Side-chain substitutions in a nanobody designed against PqqD

The target was coenzyme PQQ synthesis protein D (PqqD) from Paenibacillus.

Target sequence: MNANTLLSKVNVINEDLGEESLVLDQNNEMFFLNQTAKYLWEHCNGRTVSEVAGLLYDQCLDKDGLELSDIITDCLGAFEELEQRGFVKIRK

Starting nanobody, numbered sequentially along the chain: QLQLVESGGGLVQAGGSLRLSCTASGSVFGMGWFRQGPGKEREFVAYIIIEDGKIYYADSVKGRFTISRDNAKNTLYLQMNSLKSEDTAVYYCAAAQEGVLAKTVWGKGTRVTVSS

Computed backbone of the complex, before any changes:
């Protein structure tokens, strides 16, 4: 997975906790999505990793010392976890 | 490793009340209650986010159940009032530690039986 990887959201049974969510994977194992992971999951469909990272960057009110490249690196890690657990798919 | 110990389950008459407790052995980002009735899938009951104190309830328990927390004891409570036979279940404490994607840690459960 890299910054140009195109993603699809996987729709799963979930409980919306406002800024966070509880989600069930296909094995009925429950996971907690923190605020960042929930945002990535909700907004990834039809977007690349770098596009989603750009959306996060644009929402920051205080960007002092904040680099888009660091956000992309963090998003890559989070999307790899989400993809491994079946909450996100790589589009071919 | 985080451990969760539930207590407070038992037999109660319909319309009655019961209070469940769950003590966590370490730091948690969120805690809550789920339940599994006979022949049913596990379902969400209530959850609290520790940082901001936000509380969420399943529609089926709103107005009857109240979640609360004693931070000094690292203990979560579920006050269950106006109990119905449909509330009969094993109640599981659940917790999440900080992380992007945190697998839920489960307690062993405490049985609640509501008789008519």

Every structure and every effect on binding described here was predicted by computation, not measured.

The first variant carried A102S, in the nanobody's third complementarity-determining region (CDR3), and computed binding went up sharply. Serine kept the backbone-to-backbone hydrogen bond that alanine had made with F32, in a strand of the target. Elsewhere, binder F44 gained a contact with target L17. The added hydroxyl had no evident partner on the target, so the contacts did not explain the size of the gain. A102S became part of the parent sequence.

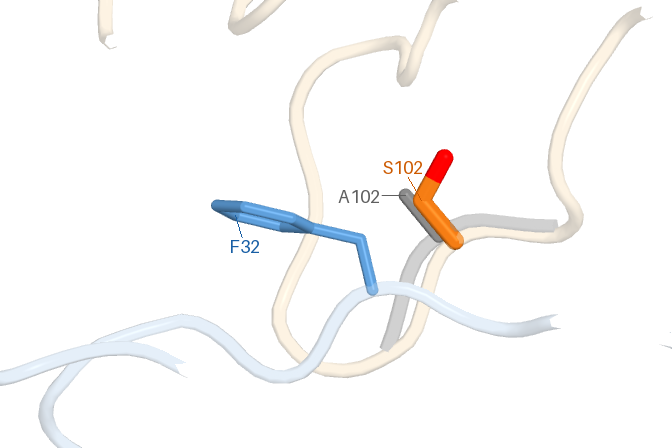
A102S beside target F32, with the old side chain in gray, the new one in orange and the target in blue. Only one of the repeated predictions is pictured each time, with dashes for its possible hydrogen bonds; the text follows the consensus of the predictions, so the two can differ.

Y47R, at the start of CDR2, was predicted to impair binding severely. The tyrosine had rested against a hydrophobic patch formed by target L17, L22 and F32, whereas the arginine variant could not be placed reliably on the target. A charged group is costly to remove from water, and these nonpolar residues probably offered nothing in return. Y47 was retained.

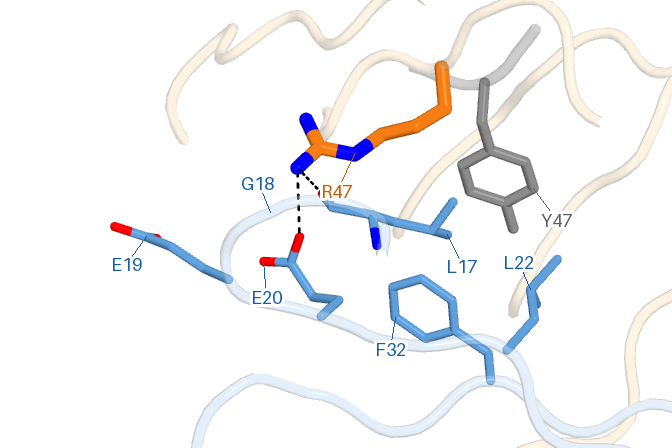
Y47R with target L17, E20, L22 and F32 among the surrounding residues.

With S102R, the nanobody was expected to be a much weaker binder. Serine had been hydrogen-bonded to the backbone of target F32, but with arginine no dependable binding geometry emerged. Pairing two backbones brings the chains close together, which may have left too little room for a long, charged side chain. The parent sequence kept S102.

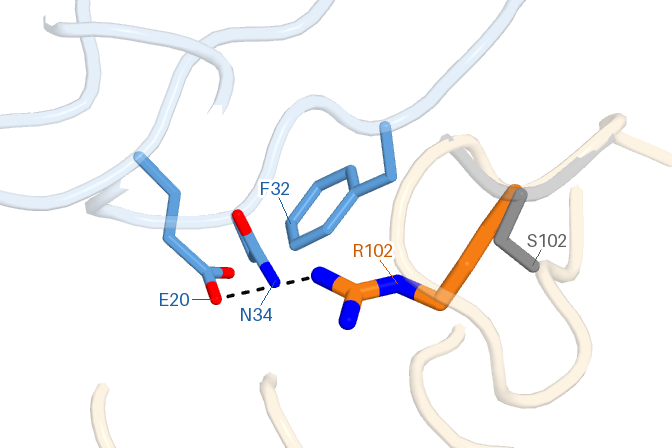
S102R near target E20, F32 and N34.

The substitution Y47W left computed binding essentially unchanged. Tryptophan touched the same target residues as tyrosine, namely L17, L22 and F32. Either aromatic side chain appeared able to cover the patch, and the larger ring system brought no clear advantage, so tyrosine stayed.

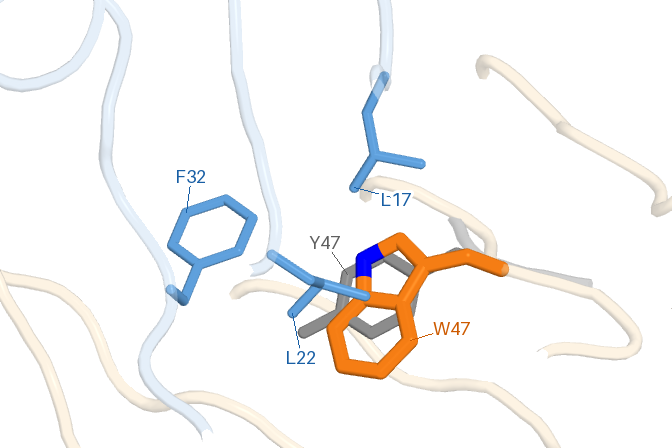
Y47W alongside target L17, L22 and F32.

The Y56M variant, altered at the far end of CDR2, was expected to bind about as well as the parent sequence. Tyrosine had both leaned on target L17 and hydrogen-bonded to its backbone. Methionine preserved only the nonpolar contact, suggesting that the hydrogen bond contributed little on balance, as can happen when water is an equally good partner. The substitution was not adopted.

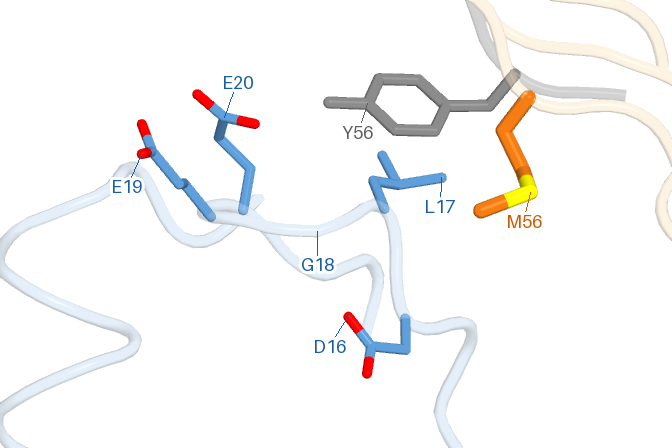
Y56M next to the target segment from D16 to E20.

When L101Q was introduced into CDR3, computed binding went down steeply. Leucine had occupied a largely hydrophobic pocket on the target, lined by strand residues F31 and L33, helix residues E81, L82 and R85, and loop residue F87. The glutamine variant gave no trustworthy model of the complex. Because the two side chains are similar in size, the likely problem was the cost of burying a polar amide. The variant was set aside.

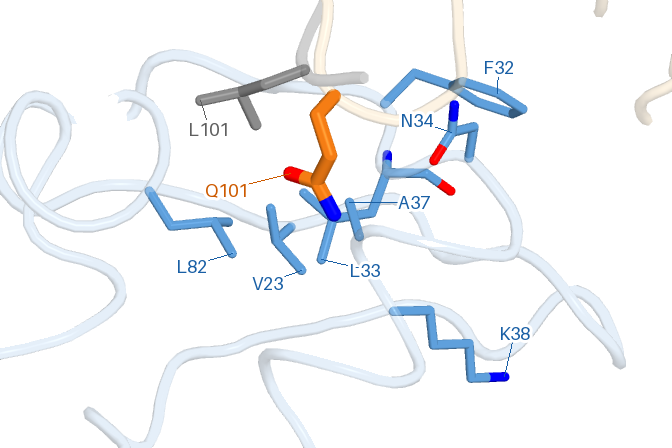
L101Q, with the variant laid onto the pose of the parent sequence, near target F32, L33, A37 and L82.

G99Q, also in CDR3, was predicted to impair binding greatly. The backbone hydrogen bond from this position to target N34 survived, but neighboring binder V100 left target A37 and A78 for N34, and binder F29 lost touch with target F32. A new hydrogen bond from binder Y56 to target E20 did not compensate. Glycine permits backbone shapes that other residues disfavor, and the loop may have needed one of them to seat itself. G99 was kept.

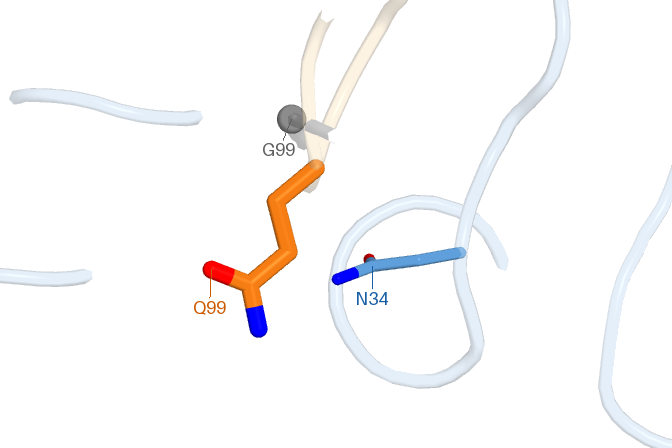
G99Q and target N34.

A nanobody bearing T104M, near the end of CDR3, was expected to be a weaker binder. Threonine had lain against target M30 and hydrogen-bonded to its backbone through both main chain and side chain. Methionine kept the main-chain bond and extended its contacts to target L22 and F31, but it had no hydroxyl to offer. The added packing apparently did not repay the loss of a well-placed polar bond, and T104 remained.

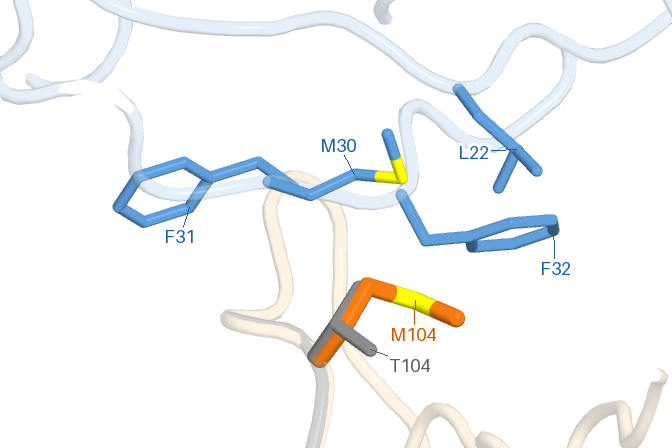
T104M among target L22, M30, F31 and F32.

L101V was predicted to improve binding. The shorter valine still reached target F31, L33, E81 and L82, although it gave up R85 and F87, so the gain did not come from additional contacts. One possibility is that a side chain branched at the beta carbon suited the extended backbone of this segment while still filling the core of the pocket. L101V joined A102S in the parent sequence.

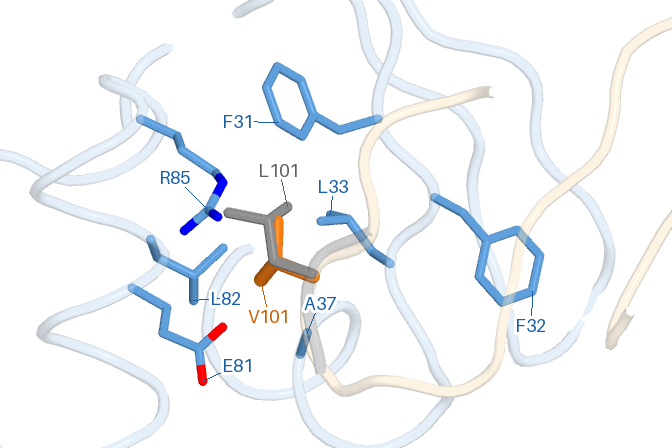
L101V with target residues including F31, L33, E81, L82 and R85.

Computed binding went down markedly with Y47I. Isoleucine maintained contact with target L17 and F32 but did not reach L22. Elsewhere, binder K54 formed a salt bridge with target E19, while binder D52 came close to that same negative charge. Hydrophobicity alone seemed insufficient at position 47, where the breadth of an aromatic ring probably mattered. The substitution was dropped.

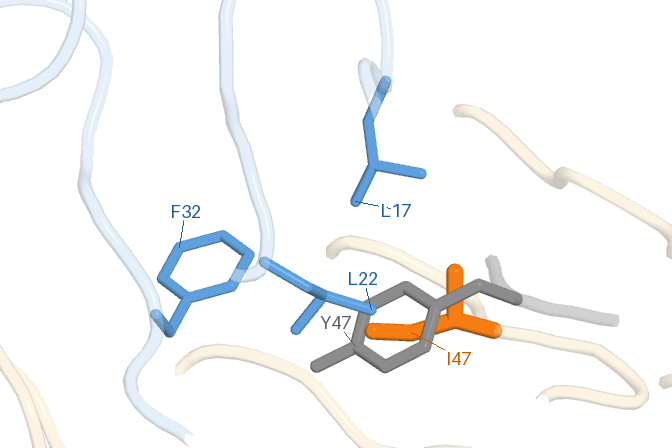
Y47I beside target L17, L22 and F32.

The next variant, A96F near the start of CDR3, was expected to be a far weaker binder. Alanine had touched target F32, and phenylalanine added target L22. At the same time, binder Y47 lost target L22, binder I49 lost target F32, and binder Y56 lost its hydrogen bond to target L17. The ring seemed to win its place by displacing its neighbors, a cost that new contacts from binder K54, V100 and V101 did not offset. Alanine was retained.

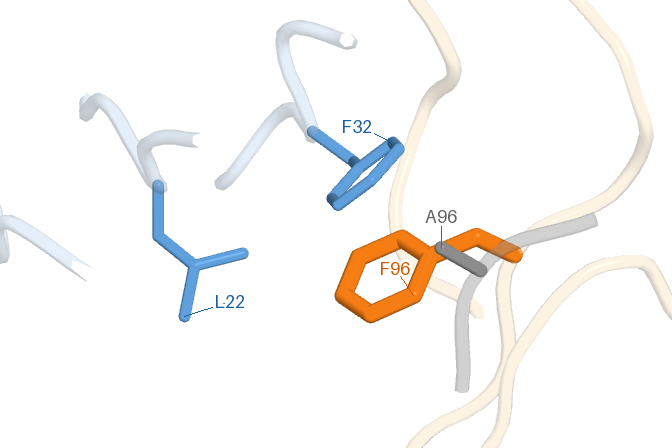
A96F next to target L22 and F32.

For V101F, the prediction was a severe impairment of binding. Valine had fitted among target F31, L33, E81 and L82, but the phenylalanine variant had no well-defined position on the target. The pocket was probably too confined for a rigid aromatic ring, however hydrophobic. V101 stayed in the parent sequence.

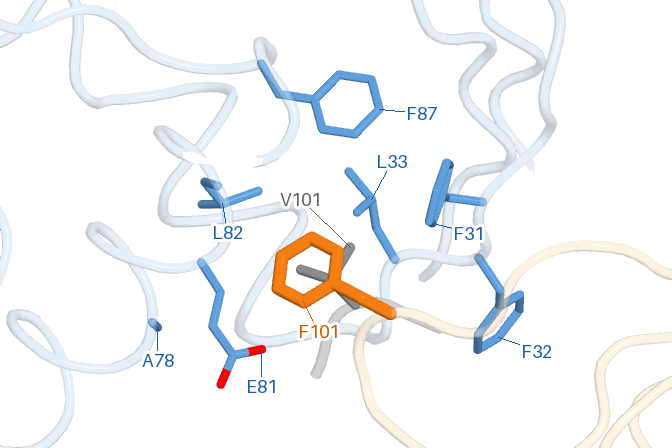
V101F with target F31, L33, E81, L82 and F87 among its neighbors.

With V100F, computed binding went up. Valine had contacted target A37 and A78, whereas phenylalanine lay against T36, A78 and E81, all in helices of the target. The backbone-to-backbone hydrogen bond with target N34 was preserved. This surface apparently had room for a broad ring, which could cover it without disturbing the rest of the interface. V100F was carried forward with L101V and A102S.

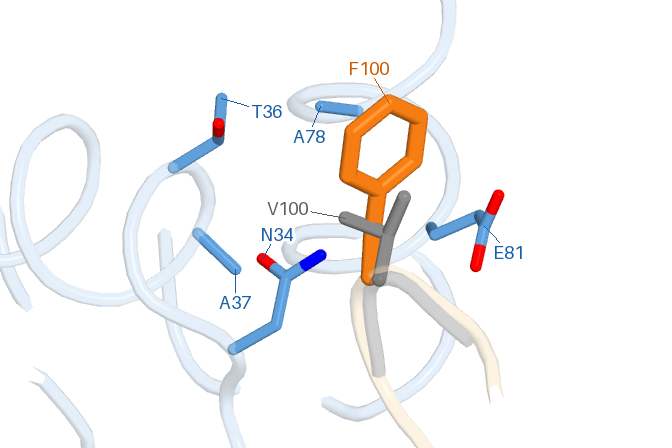
V100F near target N34, T36, A37, A78 and E81.

T104W was predicted to weaken binding considerably. Tryptophan touched target L22, M30, F31 and F32 and kept the main-chain bond to M30, but like methionine it lacked threonine's side-chain hydrogen bond. In addition, binder F44 lost target E15 and binder Y47 lost target L22. Crowding may therefore have compounded the missing bond, even though binder D52 moved away from the like charge of target E20. The parent sequence was left as it was.

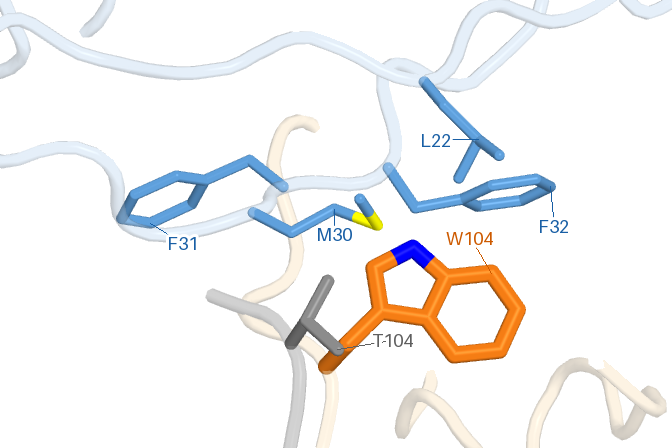
T104W alongside target L22, M30, F31 and F32.

The Y47N variant was expected to bind much more weakly. Of the target patch that tyrosine had covered, the short, polar asparagine reached only L17, losing L22 and F32. Together with the arginine, tryptophan and isoleucine variants, this pointed to a need for a large aromatic surface here. Y47 was again kept.

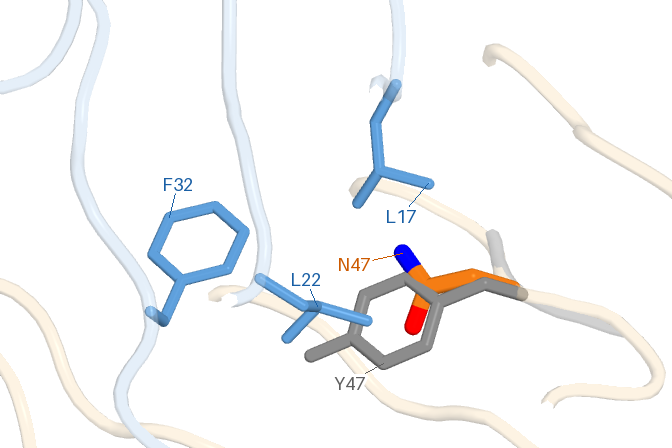
Y47N with target L17, L22 and F32.

V101I made no appreciable difference to computed binding. Isoleucine met the same target residues as valine, F31, L33, E81 and L82, and binder F100 picked up target A37, L40 and L82 without evident benefit. Both side chains are aliphatic and beta-branched, which could account for their similar behavior. Valine remained in the parent sequence.

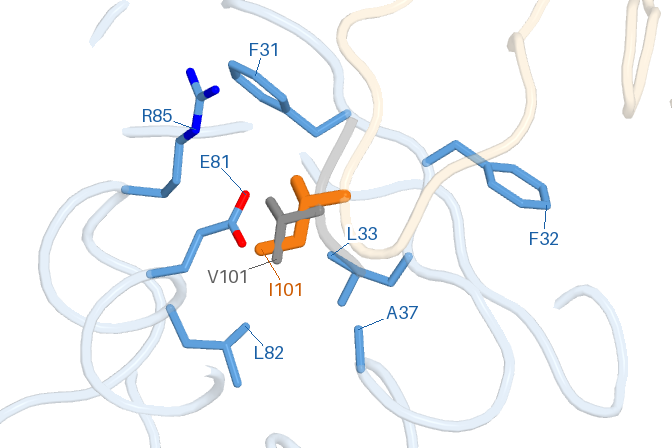
V101I amid target residues including F31, L33, A37, E81 and L82.

After the substitution I49R in CDR2, computed binding went down sharply. Isoleucine had rested on target E20 and F32. Arginine kept E20 and formed a salt bridge with target E19, but it left F32. Binder F29 also lost target F32, and binder Y47 lost target L22 while gaining a hydrogen bond to E20. The new polar interactions were probably a poor exchange for the hydrophobic packing, and I49 was retained.

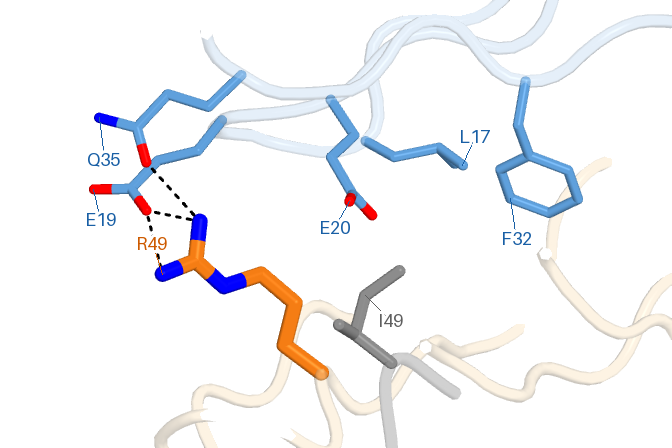
I49R near target L17, E19, E20, F32 and Q35.

The best design in the series was thus V100F+L101V+A102S. It was expected to be a much stronger binder than the starting nanobody, and its interface was modelled with confidence.

Final sequence: QLQLVESGGGLVQAGGSLRLSCTASGSVFGMGWFRQGPGKEREFVAYIIIEDGKIYYADSVKGRFTISRDNAKNTLYLQMNSLKSEDTAVYYCAAAQEGFVSKTVWGKGTRVTVSS

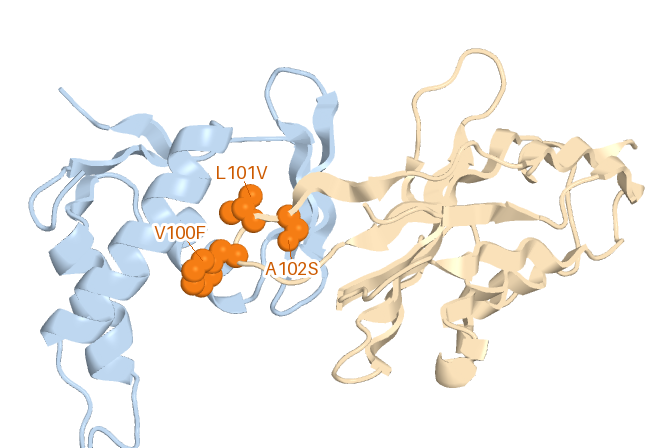
The whole final complex, with the target in pale blue, the binder in pale orange and the side chains of V100F+L101V+A102S as orange spheres.

Overall, the predictions favored a binder whose CDR3 ran along a strand of PqqD, with the backbones of binder positions 100, 102 and 104 hydrogen-bonded to target N34, F32 and M30, respectively. Within this segment they favored glycine at 99, phenylalanine at 100 against the target helices, and valine or isoleucine at 101 in the pocket bounded by target F31, L33, E81 and L82. A small serine was preferred at 102, and threonine, with its hydrogen-bonding hydroxyl, at 104.

On the hydrophobic patch of target L17, L22 and F32, the predictions favored tyrosine or tryptophan at binder position 47, a nonpolar isoleucine at 49 and a small alanine at 96, while either tyrosine or methionine served at 56. Binder F29, F34, F44 and W106 supplied further aromatic contacts, and binder K103 formed a salt bridge with target E29, but these positions were not varied.

The changes to avoid, according to the predictions, were arginine at binder positions 47, 49 or 102, a smaller nonaromatic residue at 47, glutamine at 99, a polar or aromatic residue at 101, and added bulk at 96 or 104. A side chain that gained contacts of its own was generally disfavored when its neighbors lost their hydrophobic contacts in exchange.